The target is a VRR-NUC domain-containing protein from Burkholderia.

Target sequence: MSATPEGKIKAKVKLLLKAFNVYQHWPVLRGEGSPTLDCNACAGGYYFTIETKAEGKRPTARQQITMGEARAAGAFVFVVSDDESLLRLKCYLEILLAPDFRGA

Starting nanobody, numbered sequentially along the chain: EVQLLESGGGEVQPGGSLRLSCAASGFTYDDYILSWYRQAPGKQREWVSVIKPGDRTNYAESVKGRFTISRDNAKNTLYLQMSSLRAEDTAVYYCVRLDMPIEGGYRYTSLYWGQGTLVTVKP

The predicted pose of the binder on its target:
Amino acid sequence: MSATPEGKIKAKVKLLLKAFNVYQHWPVLRGEGSPTLDCNACAGGYYFTIETKAEGKRPTARQQITMGEARAAGAFVFVVSDDESLLRLKCYLEILLAPDFRGA
Amino acid sequence: EVQLLESGGGEVQPGGSLRLSCAASGFTYDDYILSWYRQAPGKQREWVSVIKPGDRTNYAESVKGRFTISRDNAKNTLYLQMSSLRAEDTAVYYCVRLDMPIEGGYRYTSLYWGQGTLVTVKP
Repeated sequence: MSATPEGKIKAKVKLLLKAFNVYQHWPVLRGEGSPTLDCNACAGGYYFTIETKAEGKRPTARQQITMGEARAAGAFVFVVSDDESLLRLKCYLEILLAPDFRGA
Repeated sequence: EVQLLESGGGEVQPGGSLRLSCAASGFTYDDYILSWYRQAPGKQREWVSVIKPGDRTNYAESVKGRFTISRDNAKNTLYLQMSSLRAEDTAVYYCVRLDMPIEGGYRYTSLYWGQGTLVTVKP
């Protein structure tokens, strides 16, 4: 997975979340069960979910429905596909969680 | 719609002081997290300071003791008081607001960014 373009993005997200001590769960799905995005995460008492895509790729129609359901429930939803979207996730973590994770 | 407008940037000598302001418009006062970021030429944007509900503040190590973040909730305005300025503080400074999921409300994970105000510290 880390050798593909999407796998490279996924690896960067995993490292970023680890640096902020984020609880992260990356489900593996085989066609059964409820749809989910790539990552379920929790930090500072906040739930958020993350979909990773290769640059230039968009979430599928099913993923867009799942993102809408998560947003309706009050979750933060991220799509990470490039350095700019990764920076937005990093800024979210910095603003929301610092210093609780940096200087604890 | 949320609009954030920074002001107070300018040119200053090393050791000088500036106060940046960020006026918010487009909605009334709410409790939310406010922050300053900066971007020096050729560098990535970097976090500078945050103020959270209850006026809890924190600072990047590089600015601790020199910069003070504050807000005036009645005026819906965020401030950054900068003192003992150094050449490395030269950057465009951005006001940032984080919207949080709240009961009956927000679902966005977007940061609201201002347009930026330039601070130049000359040798």

Every structure and outcome here is a computed prediction, with nothing measured in the lab.

Problem: V96R puts a long, charged side chain into the binder's CDR3. The starting design has no reliable placement on the target, so V96's contacts are unknown. In which direction does the mutation push predicted binding?

Solution: Downward. The variant cannot be placed reliably either, so no contacts explain the drop.

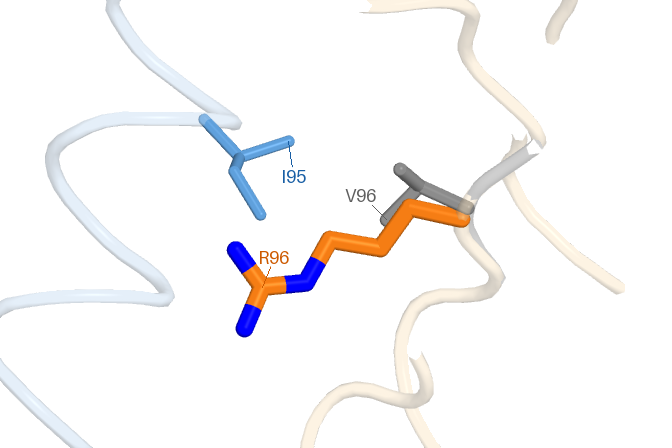
V96R near target I95, with the old side chain in grey, the new one in orange and the target in blue. These views use one predicted model apiece and draw its polar contacts as dashes; a bond that most other predictions lack is treated as absent in the text.

Problem: T109P replaces a CDR3 threonine, whose partners are also unknown, with rigid proline. How would you characterise its effect on predicted binding?

Solution: Neutral: it is about the same. P109 rests against target F76, but this brings no clear advantage, and the mutation is not kept.

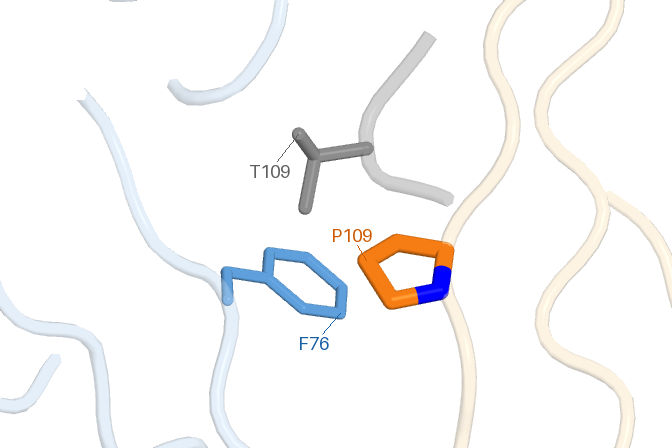
T109P beside target F76, with the old binder overlaid on the new pose.

Problem: L98D swaps a CDR3 leucine with no assignable contacts for a short acid. What is the expected affinity change?

Solution: A decrease. Losing a hydrophobic side chain may be the cost, though the modelled complex is too uncertain to show it.

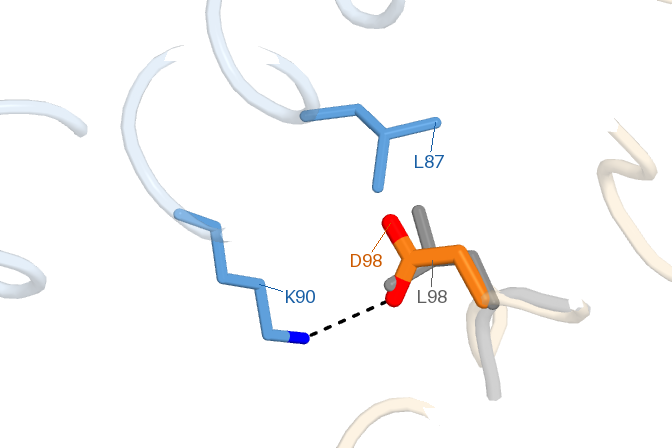
L98D with target L87 and K90, the two binders superimposed.

Problem: L111F introduces an aromatic ring late in CDR3, where the leucine's partners are undefined. Which way does predicted binding move?

Solution: Down. With no dependable arrangement before or after, the structural cause stays open.

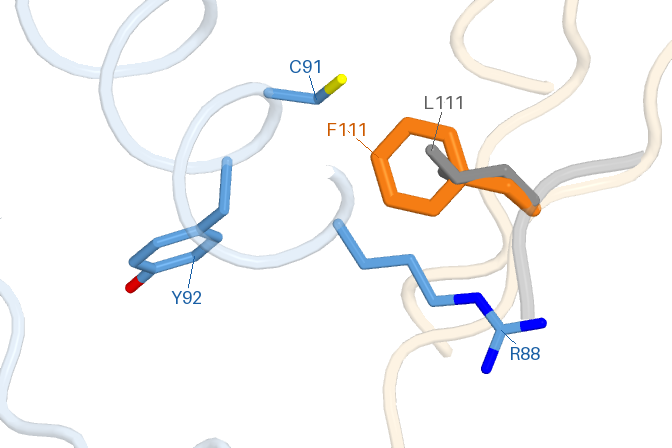
L111F with target R88, C91 and Y92, the two binders superimposed.

Problem: L98I keeps this CDR3 residue hydrophobic but moves its branch nearer the backbone. With L98's contacts still unknown, how would you describe the predicted effect?

Solution: Unfavourable: modelled binding suffers, and the placement remains uncertain. Since aspartate and isoleucine both fall short, leucine's shape may matter as well as its hydrophobicity.

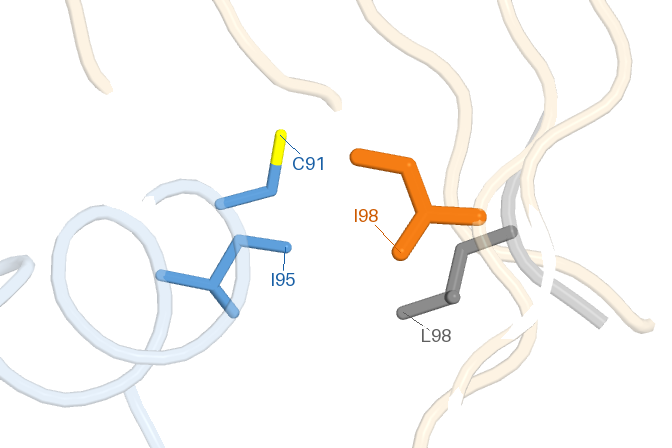
L98I with target C91 and I95, the two binders superimposed.

Problem: V96W trades the small CDR3 valine, still without known partners, for the largest side chain. What change in affinity is expected?

Solution: A decrease, again without a trustworthy complex. Arginine and tryptophan are both much larger than valine, which suggests limited room. The starting sequence remains the best design so far.

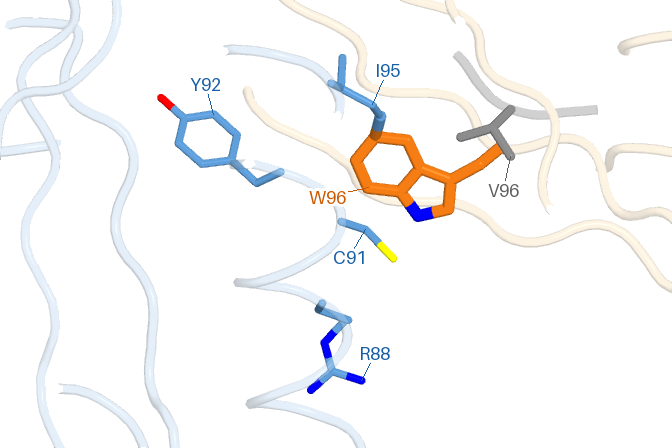
V96W with target R88, C91, Y92 and I95.

Problem: Y106Q replaces a CDR3 tyrosine of undetermined contacts with a slimmer, flexible amide. In which direction does it push predicted binding?

Solution: Sharply upward. The binder now takes a defined position, with Q106 against target helix residues G68, R71 and A72. Glutamine plausibly fits close to this helix where a bulky ring cannot. This variant becomes the best design so far.

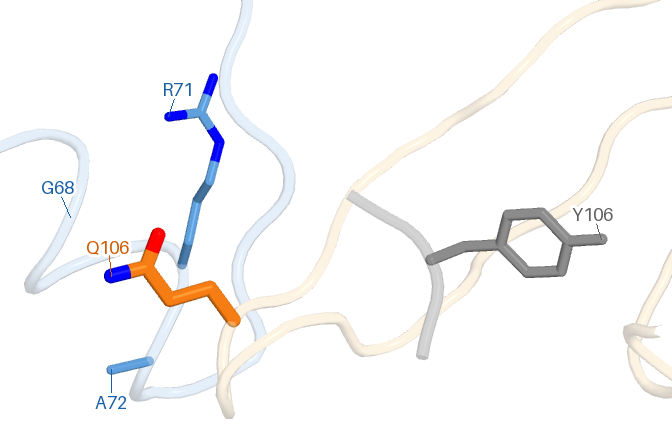
Y106Q with target G68, R71 and A72, the two binders superimposed.

Problem: With Y106Q carried forward, V50I adds one carbon to a CDR2 valine that sits against target I95. How would you characterise the predicted effect?

Solution: Strongly unfavourable: modelled binding falls steeply, and the binder loses its defined position. The fit around target I95 may be too snug for even this small addition.

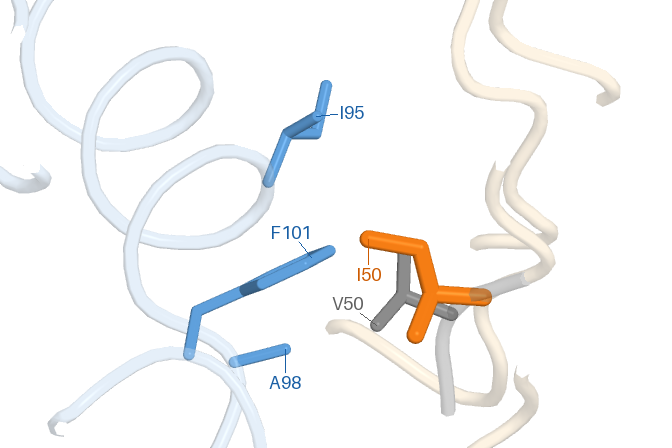
V50I with target I95, A98 and F101.

Problem: N58H puts an imidazole ring in place of a CDR2 asparagine that touches target A98. What is the expected affinity change?

Solution: A decrease. H58 meets target P99 instead. Binder V96 gains contact with target I95, but binder W47 and K52 lose their hold on target E94 and L96, respectively. The ring may nudge the neighbouring interface out of alignment.

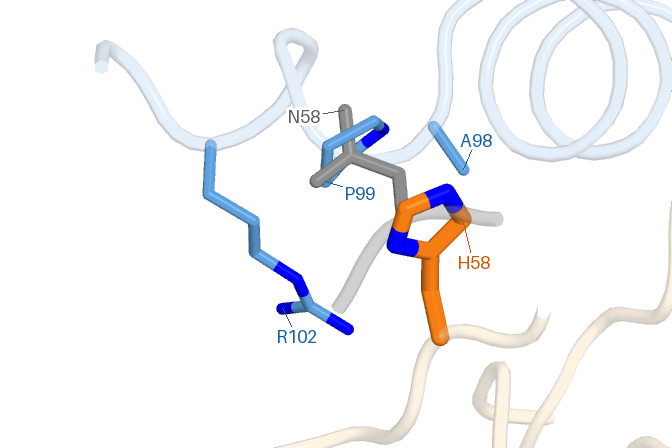
N58H with target A98, P99 and R102.

Problem: L111E places a negative charge where the CDR3 leucine lies against target C91. Which way does predicted binding go?

Solution: Far down, and the complex is no longer reliably modelled. A likely reason is the cost of stripping water from a carboxylate to set it against a largely nonpolar patch.

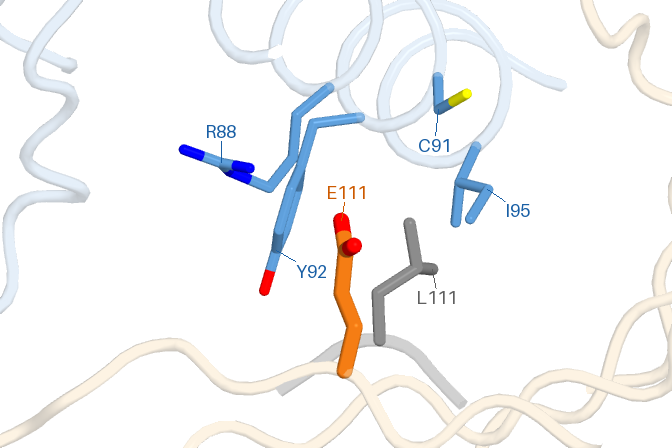
L111E with target R88, C91, Y92 and I95.

Problem: Binder V96 only grazes target I95, and V96Y extends its reach with a phenol ring. How would you describe the predicted effect?

Solution: Very unfavourable: computed binding drops heavily, leaving no dependable placement. All three larger replacements fare worse than valine, so its light contact probably does not signal spare room.

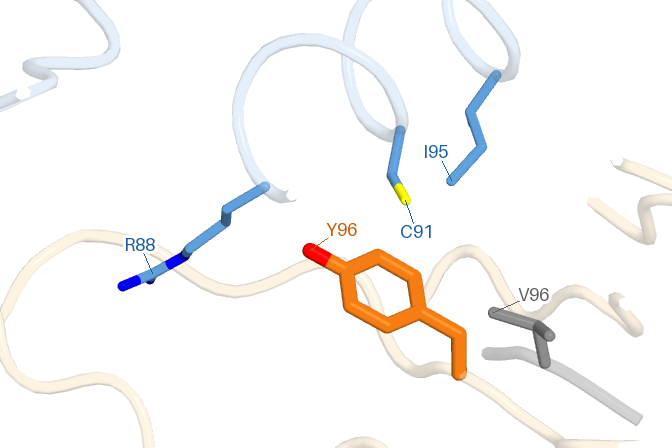
V96Y with target R88, C91 and I95.

Problem: Q106W substitutes a broad indole for the CDR3 glutamine that lies along target G68, R71 and A72. What happens to expected affinity?

Solution: It decreases greatly. Of those partners, W106 keeps only A72. Binder L111 picks up target R88, but binder K52 parts from target L96 and binder Y108 from target R71. As with tyrosine, a large ring seems to keep the loop from seating against the helix.

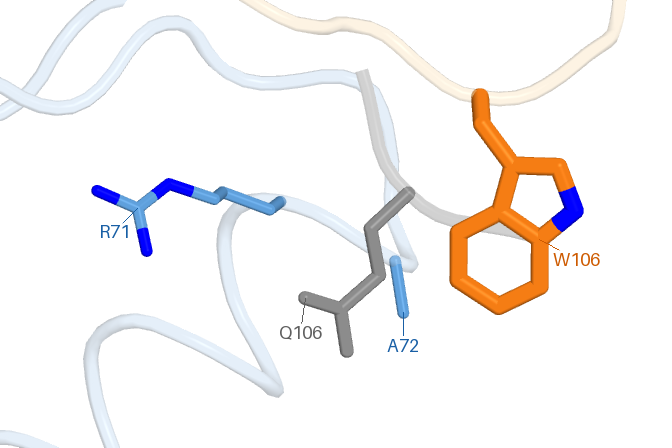
Q106W with target R71 and A72, the two binders superimposed.

Problem: In the best design so far, binder T109 touches target F76 and Y92. T109M makes it longer and less polar. In which direction does this push predicted binding?

Solution: Upward. M109 keeps both partners and also reaches target F78 and L96. Flexible methionine probably fills this aromatic and aliphatic patch more fully than the shorter threonine or proline. T109M joins Y106Q in the best design so far.

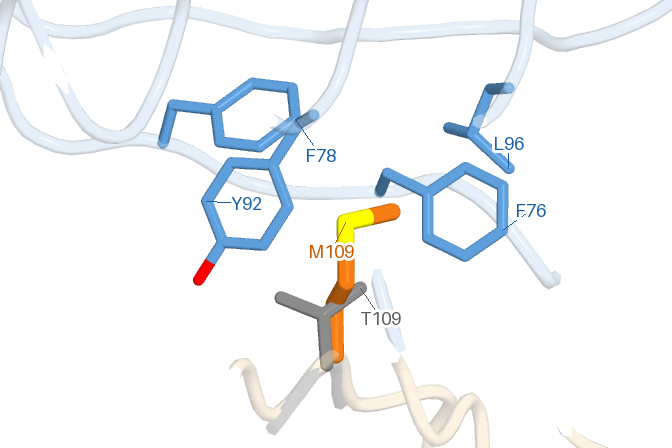
T109M with target F76, F78, Y92 and L96.

Problem: N58D turns the CDR2 asparagine beside target A98 into an acid of similar shape. How would you characterise the predicted effect?

Solution: Neutral: modelled binding is essentially unaltered. D58 touches target A98 and P99 and forms a salt bridge with target R102, while binder K52 gains a hydrogen bond to the backbone of target A98. The cost of desolvating the charges may cancel these gains. N58 stays.

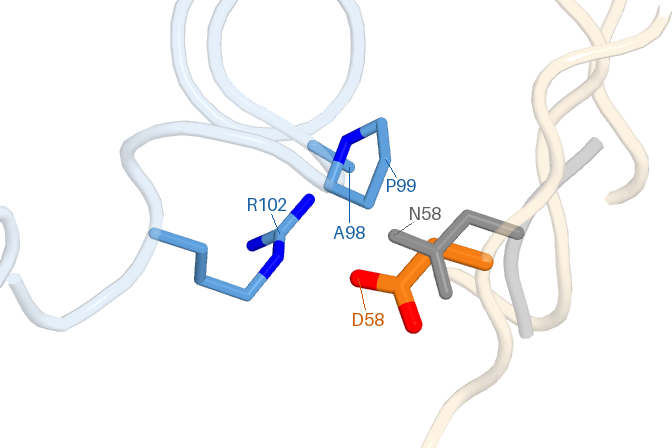
N58D with target A98, P99 and R102.

Problem: P101Y exchanges a CDR3 proline, which has no consistent contact with the target, for tyrosine. What is the expected affinity change?

Solution: An increase. Y101 has no lasting target partner either, so contacts do not explain the gain. Releasing proline's backbone constraint might help the loop settle. The mutation is carried forward with Y106Q and T109M.

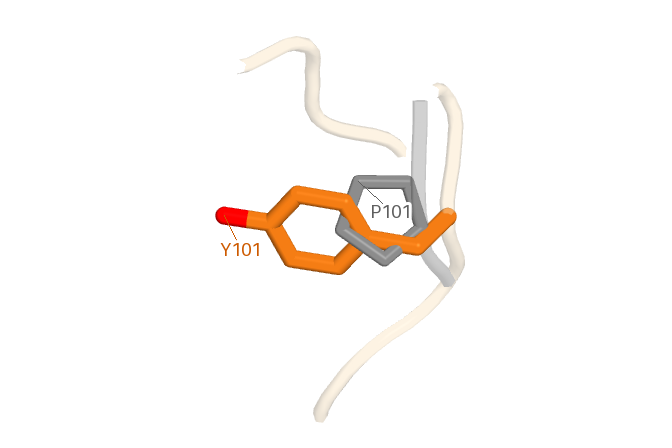
P101Y, with no target residue close enough to be drawn.

Problem: S110R puts a long, positive side chain where a CDR3 serine just brushes target Y92. Where does it push predicted binding?

Solution: Nowhere; it stays about level. R110 also only brushes that tyrosine, and binder N58 gains a hydrogen bond to the backbone of target A98. The extra length probably extends into solvent, and serine is retained.

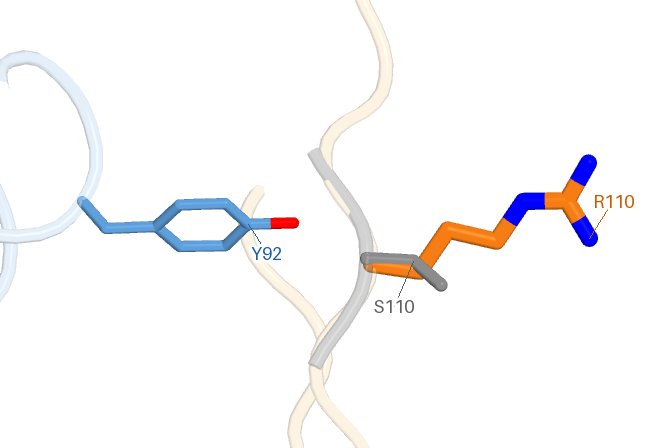
S110R beside target Y92.

Problem: G105Y adds a ring to a CDR3 glycine in faint contact with target R71 and A72. How would you describe the predicted effect?

Solution: Neutral: computed binding hardly changes, and the mutation is left out. Y105 skims the same residues, suggesting that its ring points away from the target.

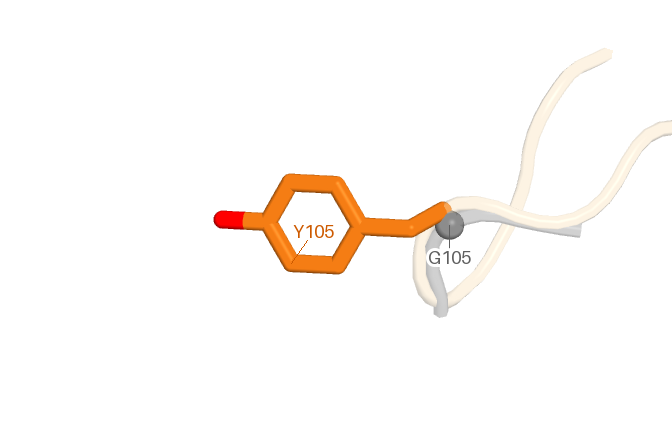
G105Y, shown without target residues because none is near enough to draw.

The best design overall combines P101Y, Y106Q and T109M. It is predicted to bind far better than the start, through a confidently modelled interface.

Final sequence: EVQLLESGGGEVQPGGSLRLSCAASGFTYDDYILSWYRQAPGKQREWVSVIKPGDRTNYAESVKGRFTISRDNAKNTLYLQMSSLRAEDTAVYYCVRLDMYIEGGQRYMSLYWGQGTLVTVKP

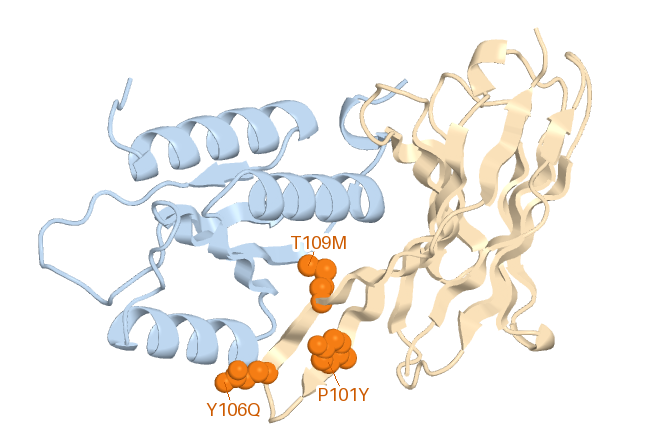
The final complex, with the target pale blue, the binder pale orange and the side chains that differ from the start as orange spheres.

The predictions favour a binder that covers the target helix from C91 to L96 with closely fitted, mostly hydrophobic side chains. Binder I33, S35, Y37 and L98 surround target I95, with L98 also reaching target Y92 and L96. Binder L111 meets target Y92, and binder W113 meets target C91. Alongside, a long, flexible nonpolar residue suits binder position 109, where methionine spans target F76, F78, Y92 and L96, joined at F76 by binder M100.

At binder position 106, they favour slender glutamine against target G68, R71 and A72. Hydrogen bonds border the nonpolar core: binder Y37 to target E94, binder K52 to the backbone of target L96, and the backbone of binder R107 to that of target R71. Tyrosine is preferred to proline at binder position 101, apparently for an indirect reason.

On the binder, the predictions argue against enlarging V50 or V96, placing large aromatics at 106 or histidine at 58, and changing the shape or charge of L98 or L111. An added salt bridge at 58, or a larger side chain at 105 or 110, is tolerated but offers no clear predicted gain.